The target is precorrin-6B methylase from Methanopyri, or possibly one domain of it.

Target sequence: MFNVVDPSDLVTEGVPGPTKPVMKATVLAVLRPRPGERILEIGAGSGSLTLELARAVGPLGRVYAVEGDKEAFRSLERNVRDFCLEDRIEIVRGWAPEALEDVDEVDAAVVSGSERLEEVLLALAERVRRAILLNAVTPETFATAVKALDGWRRSCLCMVWGEGKVLRRGTLFSGMRTSYLALFEPER

Starting minibinder sequence: MKEAVILSVIDENGKKRNHYFFGKDPKEKREKFLEDVRESMREAGFSEEVIENFIKVLRKALS

Structure prediction before any mutation:
């Protein structure tokens, strides 16, 4: 039986974003992982999003979590084991694009910034059927992706969260954090 | 001090629509912000499913 994930369940009311929970929820909301899907995550880190993707695709789905940093990879391994998700998460040690050589076609991919991003995106374009989601912090990264995935339909959100202090003539923003979320879908 | 968010919806041509929310209250301003974001996302080509999911996340985060 497949689980249906409501991304808003990851958010506690009144918890300001972009916090890690709000950003995870936003990724799930935009990417829309489905029960049974195969999802590729480039730059899995310690696996916080990896675990949520695995929950969303359910026992008949699969998540391929790519991570090249030694410390992050060890944390990823520990977390997957601790949450007993080895049956649906395949951990791939290494750096994209080379780490993708043994990865077959997938339904969707998430990329959270990458050295050699253009090469990574071109390799993903060969493997991804439905959607590539880029999470970036700079407009240059976004521009690289638009160029690399020319011919893919794209939609983008840029979120800036912070504290607002109301002043006599307006609002002063402080503590601002920025995230670009770009969704690329094959046009045809 | 209340939360503040700036949300930019960027379409295929790079056209930006900016949306601002300051503080958690009052509820009426939050709902107007969310409605404007929904319309902007629709115009930018997001599917209704994505829009509904994202609006639910935003509403909960800003509650």
């Amino acid at each position: 039986m497949f689980n249906v994930v409501d991304p808003s369940d990851l958010v506690t009311e009144g918890v300001p974003g972009p916090t890690k929970p709000v950003m995870k929820a936003t990724v799930l909301a935009v990417l829309r992982p489905r029960p049974g899907e195969r999802i590729l995550e480039i730059g899995a880190g310690s696996g916080s999003l990896t675990l949520e993707l695995a929950r969303a695709v359910g026992p008949l789905g699969r998540v391929y979590a790519v991570e090249g940093d030694k410390e992050a990879f060890r944390s990823l391994e520990r977390n997957v084991r601790d949450f007993c998700l080895e049956d649906r998460i395949e951990i791939v040690r290494g750096w994209a694009p080379e780490a993708l050589e043994d990865v077959d076609e997938v339904d969707a991919a998430v990329v959270s910034g990458s050295e050699r991003l253009e090469e990574v995106l071109l390799a993903l374009a060969e493997r991804v059927r439905r959607a590539i989601l880029l999470n970036a912090v700079t407009p240059e990264t976004f521009a690289t992706a638009v160029k690399a995935l020319d011919g893919w339909r794209r939609s983008c959100l840029c979120m800036v969260w912070g504290e607002g202090k109301v002043l006599r003539r307006g609002t002063l923003f402080s503590g601002m954090r920025t995230s670009y979320l770009a969704l690329f879908e094959p046009e045809r | 001090m209340k939360e503040a968010v700036i949300l930019s919806v960027i379409d295929e041509n790079g056209k930006k629509r900016n949306h601002y929310f300051f503080g958690k209250d009052p509820k009426e301003k939050r709902e107007k912000f969310l409605e404007d974001v929904r319309e902007s996302m629709r115009e930018a080509g997001f599917s209704e499913e994505v829009i509904e999911n994202f609006i639910k996340v935003l509403r909960k985060a800003l509650s």

All structures and binding changes described here are computed predictions, not measurements.

## M1A, K24P and A61K

What happens when the starting binder takes M1A, K24P and A61K? The mutant ranks far worse and has no reliable modelled position on the target. Originally, Met1 lies against target residues Glu163 to Lys165, loop residue Lys24 makes no lasting contact, and Ala61 in the second helix touches the target's Val22. A charged lysine may fit poorly beside that valine, but the three effects cannot be separated.

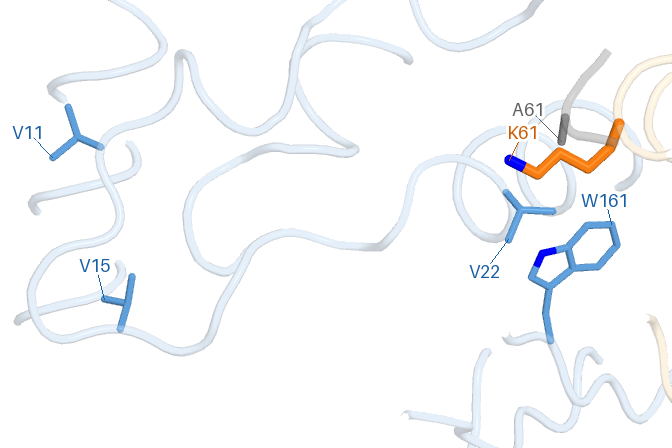
A61K near target residues Val11, Val15, Val22 and Trp161, with the old side chain gray, the new one orange and the target blue. Throughout, dashed lines are the polar contacts of just the one model drawn; only those that persist from model to model count as bonds in the text.

## E3W and A4L

How do E3W and A4L fare in the binder's first strand? Predicted binding is sharply reduced. In the starting design, Glu3 touches the target's Pro16, while Ala4 hydrogen-bonds backbone to backbone with Gly162 and meets Phe173. Both substitutions add bulk, but with the mutant's placement uncertain, any crowding is conjecture. The starting design remains the incumbent.

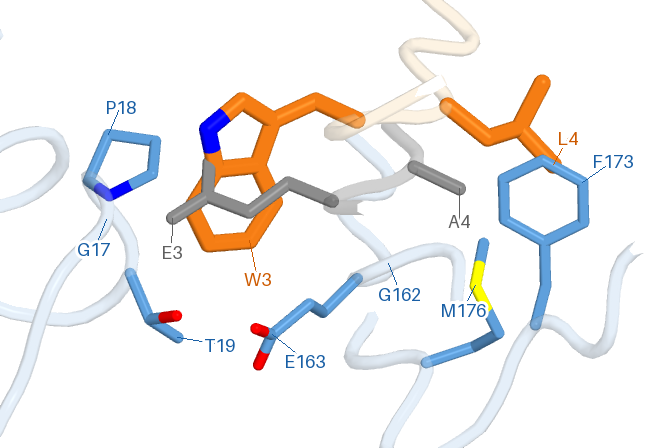
E3W and A4L with nearby target residues, including Gly17, Gly162, Phe173 and Met176.

## A44Q

What does A44Q do in the first helix? The modelled interaction gets much weaker, with no dependable bound arrangement. Ala44 only grazes the target's Ser155, so its contacts do not explain the loss. Glutamine might disturb the binder's own packing, and it is not kept.

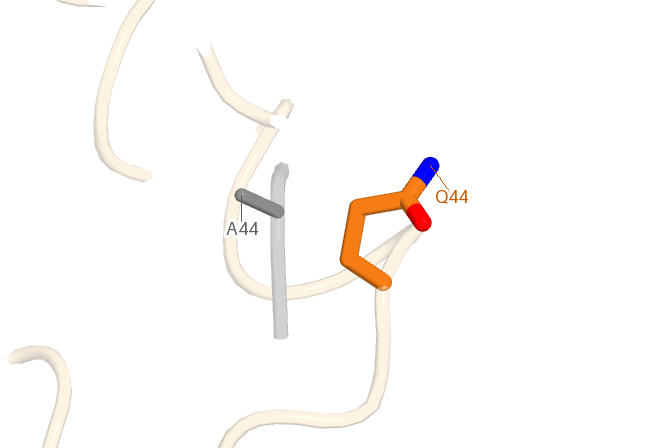
A44Q, with no target residue close enough to be drawn.

## A4L

What about A4L by itself? It is predicted to boost binding, and this mutant becomes the incumbent. Leu4 keeps the backbone bond to the target's Gly162 and the contact with Phe173, and now also rests against Gly162 and Met176. The larger side chain seems to fill a hydrophobic patch that alanine only partly covers. The gain comes even though binder Ile6 loses touch with Phe173, and binder Met41 with Leu157. It also points to Trp3 as the problem in the earlier pair.

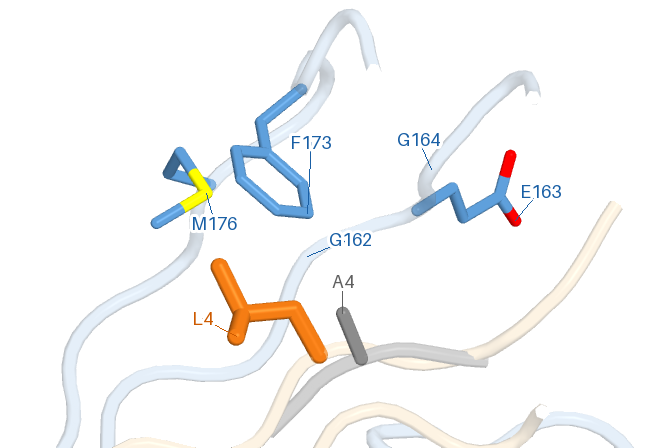
A4L beside target residues Gly162, Glu163, Gly164, Phe173 and Met176.

## L4M, E12I and V50H

Where do L4M, E12I and V50H take the design? Predicted binding drops steeply, and the binder's placement becomes uncertain. In the incumbent, Leu4 covers the target's Phe173 and Met176, Glu12 makes a backbone hydrogen bond to Arg154, and Val50 in the second helix meets Val30 and Arg32. Polar histidine could be a poor partner for Val30, though either other substitution may contribute. None is kept.

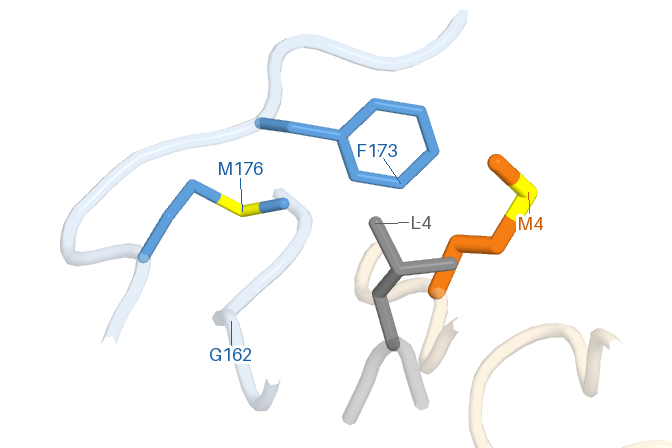
L4M, laid onto the earlier design's pose, near target residues Gly162, Phe173 and Met176.

## L7V and V50I

What comes of pairing L7V with V50I? Predicted binding is improved, and both join the incumbent. Leu7 sits against the target's Leu157 and Met159, whereas Val7 only brushes Cys158 and Met159. Ile50 keeps the contacts with Val30 and Arg32, and binder Ile10 gains Leu157 and Tyr180. Valine's preference for strands or isoleucine's extra hydrophobic bulk could help, but neither is tested alone.

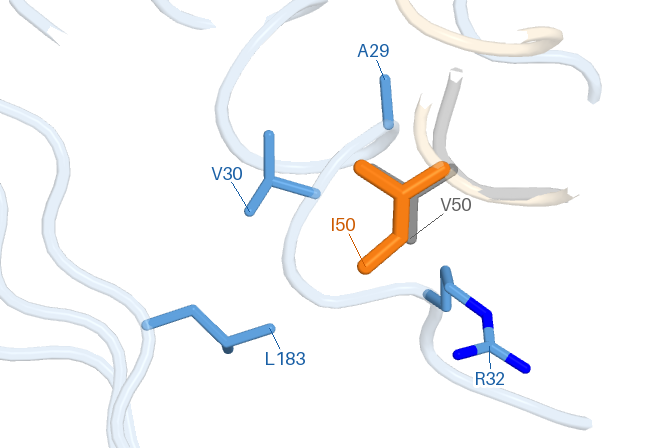
V50I among target residues Ala29, Val30, Arg32 and Leu183.

## S8A, E12K and K60R

How does the binder respond to S8A, E12K and K60R? Predicted binding is essentially unchanged, so the incumbent stays. Ala8 and Lys12 preserve the backbone bonds to the target's Cys158 and Arg154, which need no particular side chain. Arg60 gives up the lysine's contacts with target residues Ser8, Val11 and Glu13, and binder Ser63 loses its bond to Gly14. These contacts at the binder's tail may matter little, unless a gain elsewhere masks their loss.

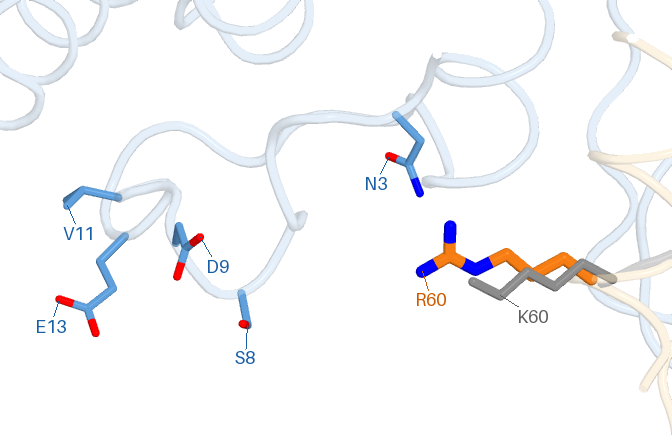
K60R near target residues Asn3, Ser8, Asp9, Val11 and Glu13.

## F22Y and F46L

What follows from changing two phenylalanines with F22Y and F46L? The mutant ranks much worse, with no trustworthy docking, and is dropped. Phe22 in the second strand lies against the target's Gly164, Val166 and Thr171, while Phe46, in the loop between the helices, covers Ser155 to Leu157. Tyrosine adds a hydroxyl that may be hard to accommodate, and leucine removes a broad aromatic face. Either could be responsible.

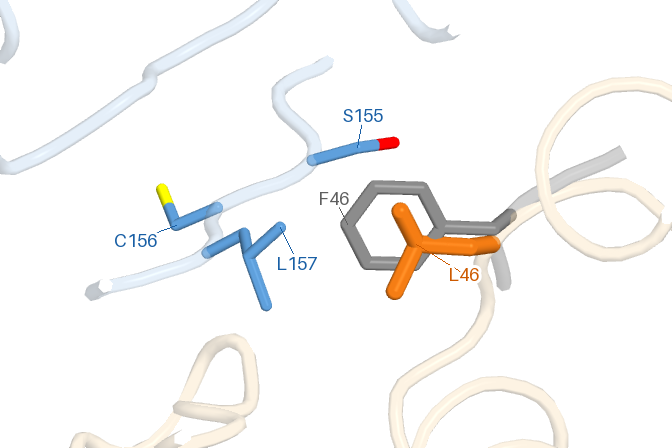
F46L beside target residues Ser155, Cys156 and Leu157.

## I10V and E49A

What is the effect of I10V with E49A? The pair is predicted to diminish binding greatly, and the incumbent stands. Val10 retains the backbone bond to the target's Cys156 but loses isoleucine's packing against Phe142, Cys156, Leu157 and Tyr180. Ala49 still touches Arg32 but cannot form glutamate's salt bridges with Arg32 and Arg34. Both losses plausibly hurt, and a new contact between binder Lys2 and target Val166 does not compensate.

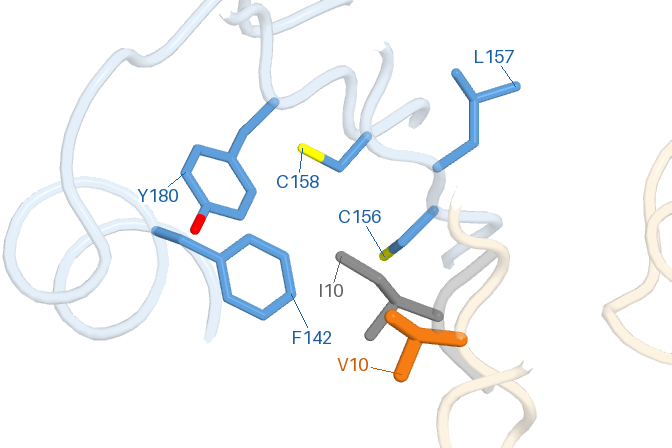
I10V among target residues Phe142, Cys156, Leu157, Cys158 and Tyr180.

## I6A and A61Q

How do I6A and A61Q compare with the incumbent? The modelled interaction is far weaker, and the complex is too uncertain to read. Ile6 both bonds to the backbone of the target's Val160 and leans on that residue, while Ala61 touches Trp161. Alanine would strip hydrophobic surface from the first site, and glutamine would bring polar bulk to the second. Neither is adopted.

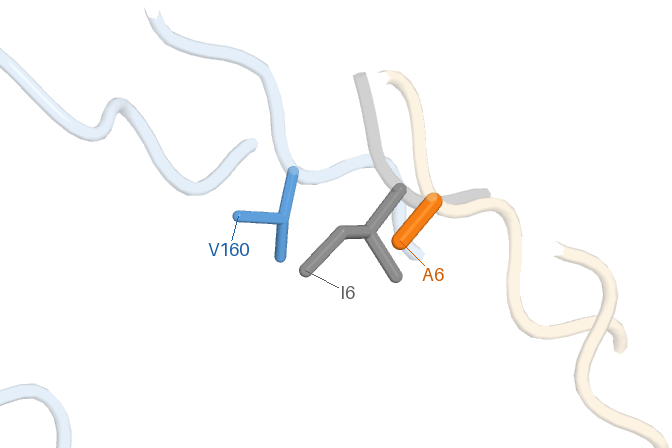
I6A next to the target's Val160.

## D25E

What does the extra methylene of D25E do? The mutant ranks about the same and is not carried forward. Neither aspartate nor glutamate at this loop position holds a contact with the target, which fits the neutral result. Binder Glu3 slips off Trp161, and binder Phe22 off Gly164, at no apparent cost.

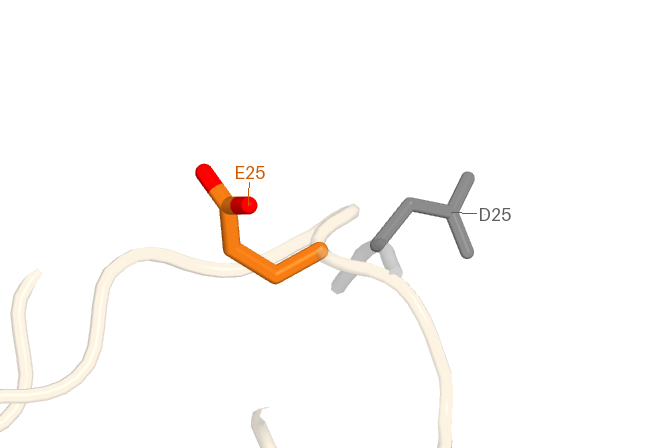
D25E, with no target residue near enough to appear.

## F46V and S63Q

How do F46V and S63Q play out? Predicted binding is greatly reduced, with no settled position for the binder, and both are discarded. Valine is much smaller than the ring covering the target's Ser155 to Leu157. Ser63, at the binder's end, touches Glu13 and bonds to the backbone of Gly14. That bond was lost earlier without evident harm, so suspicion falls on position 46, though it is not isolated.

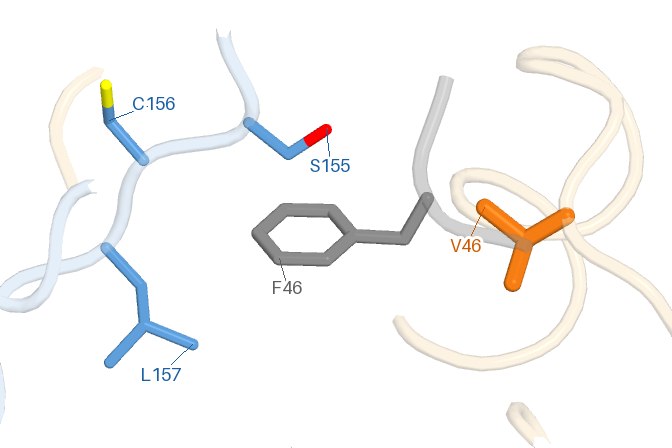
F46V, laid onto the earlier design's pose, beside target residues Ser155, Cys156 and Leu157.

## L4A and I50L

What if L4A is combined with I50L? The mutant ranks worse, leaving the incumbent in place. Ala4 still bonds to the target's Gly162 and touches Phe173, but this reverses a substitution that helped on its own. Leu50 keeps Val30 and loses Arg32. Elsewhere, binder Val9 takes over the Leu157 contact from Ile10, while Phe22 loses the target's Gly164 and Val57 loses its Pro7. Both substitutions may loosen the fit.

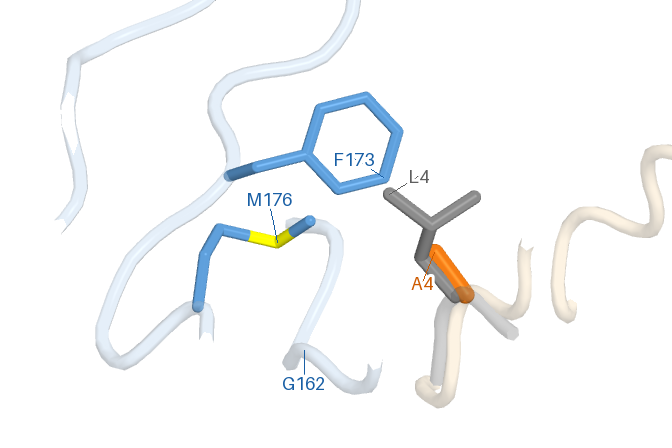
L4A near target residues Gly162, Phe173 and Met176.

## I6V and I50E

What is the result of I6V with I50E? The modelled interaction gets far weaker, with no reliable bound structure, so neither is retained. Valine shortens the side chain resting on the target's Val160. Glutamate could in principle pair with Arg32, but it also puts a charge where Ile50 meets the hydrophobic Val30, which may be costly.

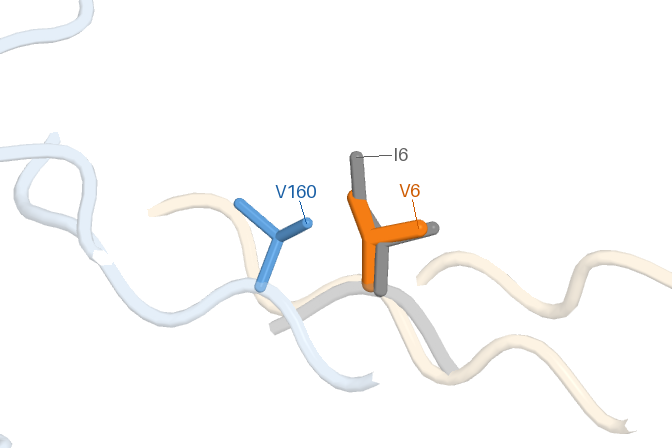
I6V, laid onto the earlier design's pose, next to the target's Val160.

## I6V, I10V and I50F

How does the design fare when I6V, I10V and I50F replace three isoleucines? It ranks far below the incumbent and cannot be placed with confidence. The valines offer less surface to the target's Val160 and to the patch around Phe142 and Tyr180, while phenylalanine may be too large beside Val30 and Arg32. Each valine has appeared in another poor mutant, but never alone.

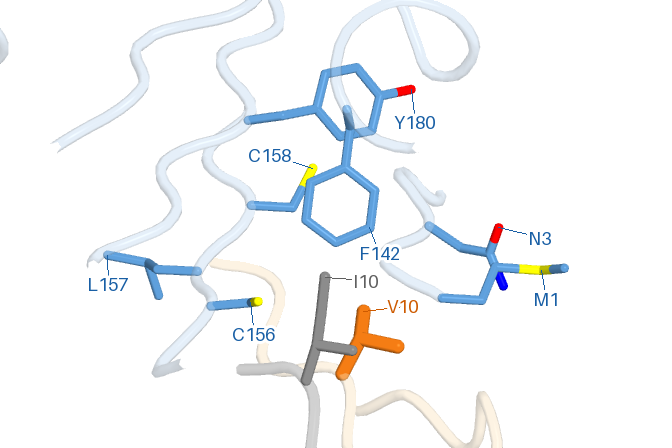
I10V with surrounding target residues, including Phe142, Cys156, Leu157 and Tyr180.

## K2L, E3P and V7I

What do K2L, E3P and V7I do to the first strand? Together they are predicted to boost binding, and all three enter the incumbent. Leu2 keeps the backbone bond to the target's Gly164. Pro3 stays against Trp161 but gives up glutamate's contact with Pro16 and hydrogen bond to Gly17. Ile7 settles onto Met159, which valine only skims. Better hydrophobic packing or a stiffer strand end may outweigh the lost hydrogen bonds, including those from binder Lys60 to Ser8 and binder Ser63 to Gly14.

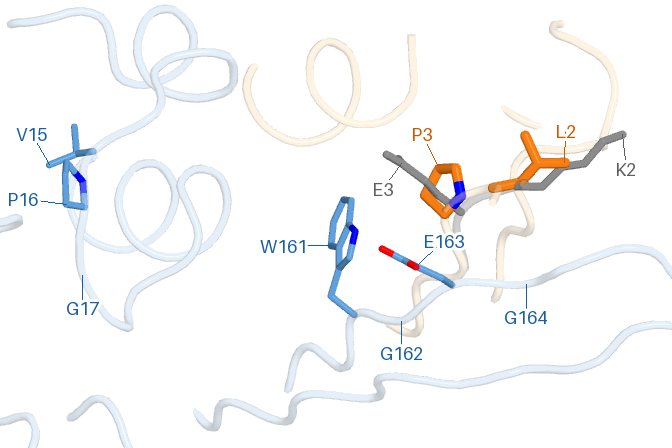
E3P and K2L near target residues including Pro16, Gly17, Trp161 and Gly164.

## S8T

What difference does S8T make? Predicted binding holds about level, and serine stays. Thr8 makes the same backbone bond to the target's Cys158, while binder Ile10 loses contact with Leu157. As with alanine earlier, the result suggests that this position works mainly through its backbone.

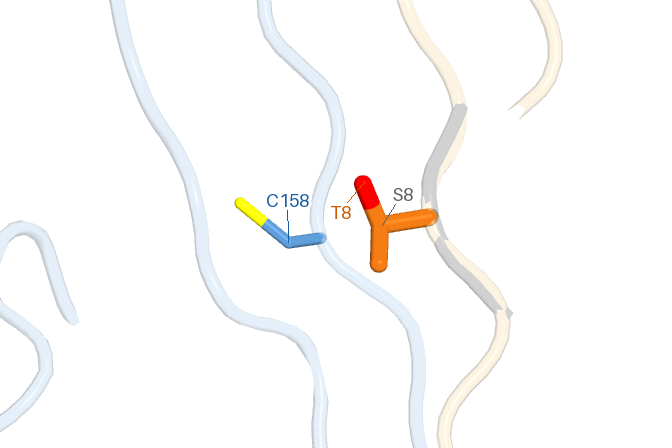
S8T beside the target's Cys158.

## What this target wants

The best design carries K2L, E3P, A4L, L7I and V50I relative to the start. It ranks far better, and its interface is predicted with confidence.

Final sequence: MLPLVIISVIDENGKKRNHYFFGKDPKEKREKFLEDVRESMREAGFSEEIIENFIKVLRKALS

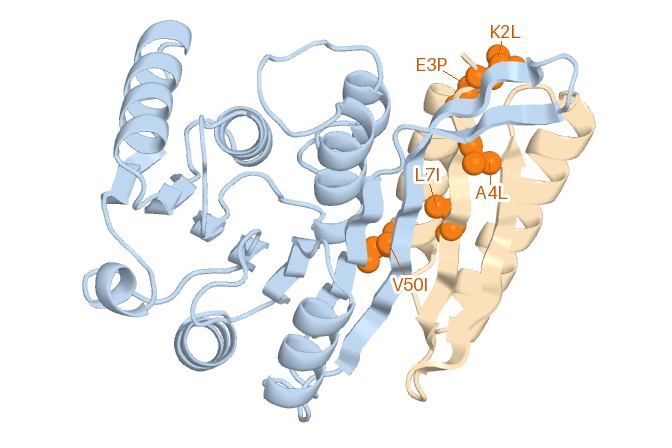
The final complex, with the target pale blue, the binder pale orange and side chains that differ from the start as orange spheres.

The predictions favor a binder strand that pairs with the target's, through backbone bonds from positions 2, 4, 6, 8 and 10 to Gly164, Gly162, Val160, Cys158 and Cys156. Hydrophobic side chains build on that pairing. Leu4 over Phe173 and Met176 is the only improvement isolated by a single substitution. The best design also has isoleucines at 6, 7 and 10, against Val160, Met159 and the Phe142 and Tyr180 patch, with Phe22 near Phe173 and Phe46 over Ser155 to Leu157.

On the second helix, the favored arrangement has a medium, branched hydrophobic residue at 50 against Val30, an acidic Glu49 paired with Arg32, and a small Ala61 near Val22 and Trp161. Binder residues Phe54, Val57, Leu58 and Leu62 add nonpolar contacts but were never varied. Positions 8, 12, 25 and 60 appear more tolerant.

The predictions argue against glutamine at 44 and, alongside Leu4, tryptophan at 3. More tentatively, since these changes came in combinations, they disfavor smaller side chains at 6, 10 and 46, loss of the acid at 49, charged or aromatic residues at 50, and long polar ones at 61.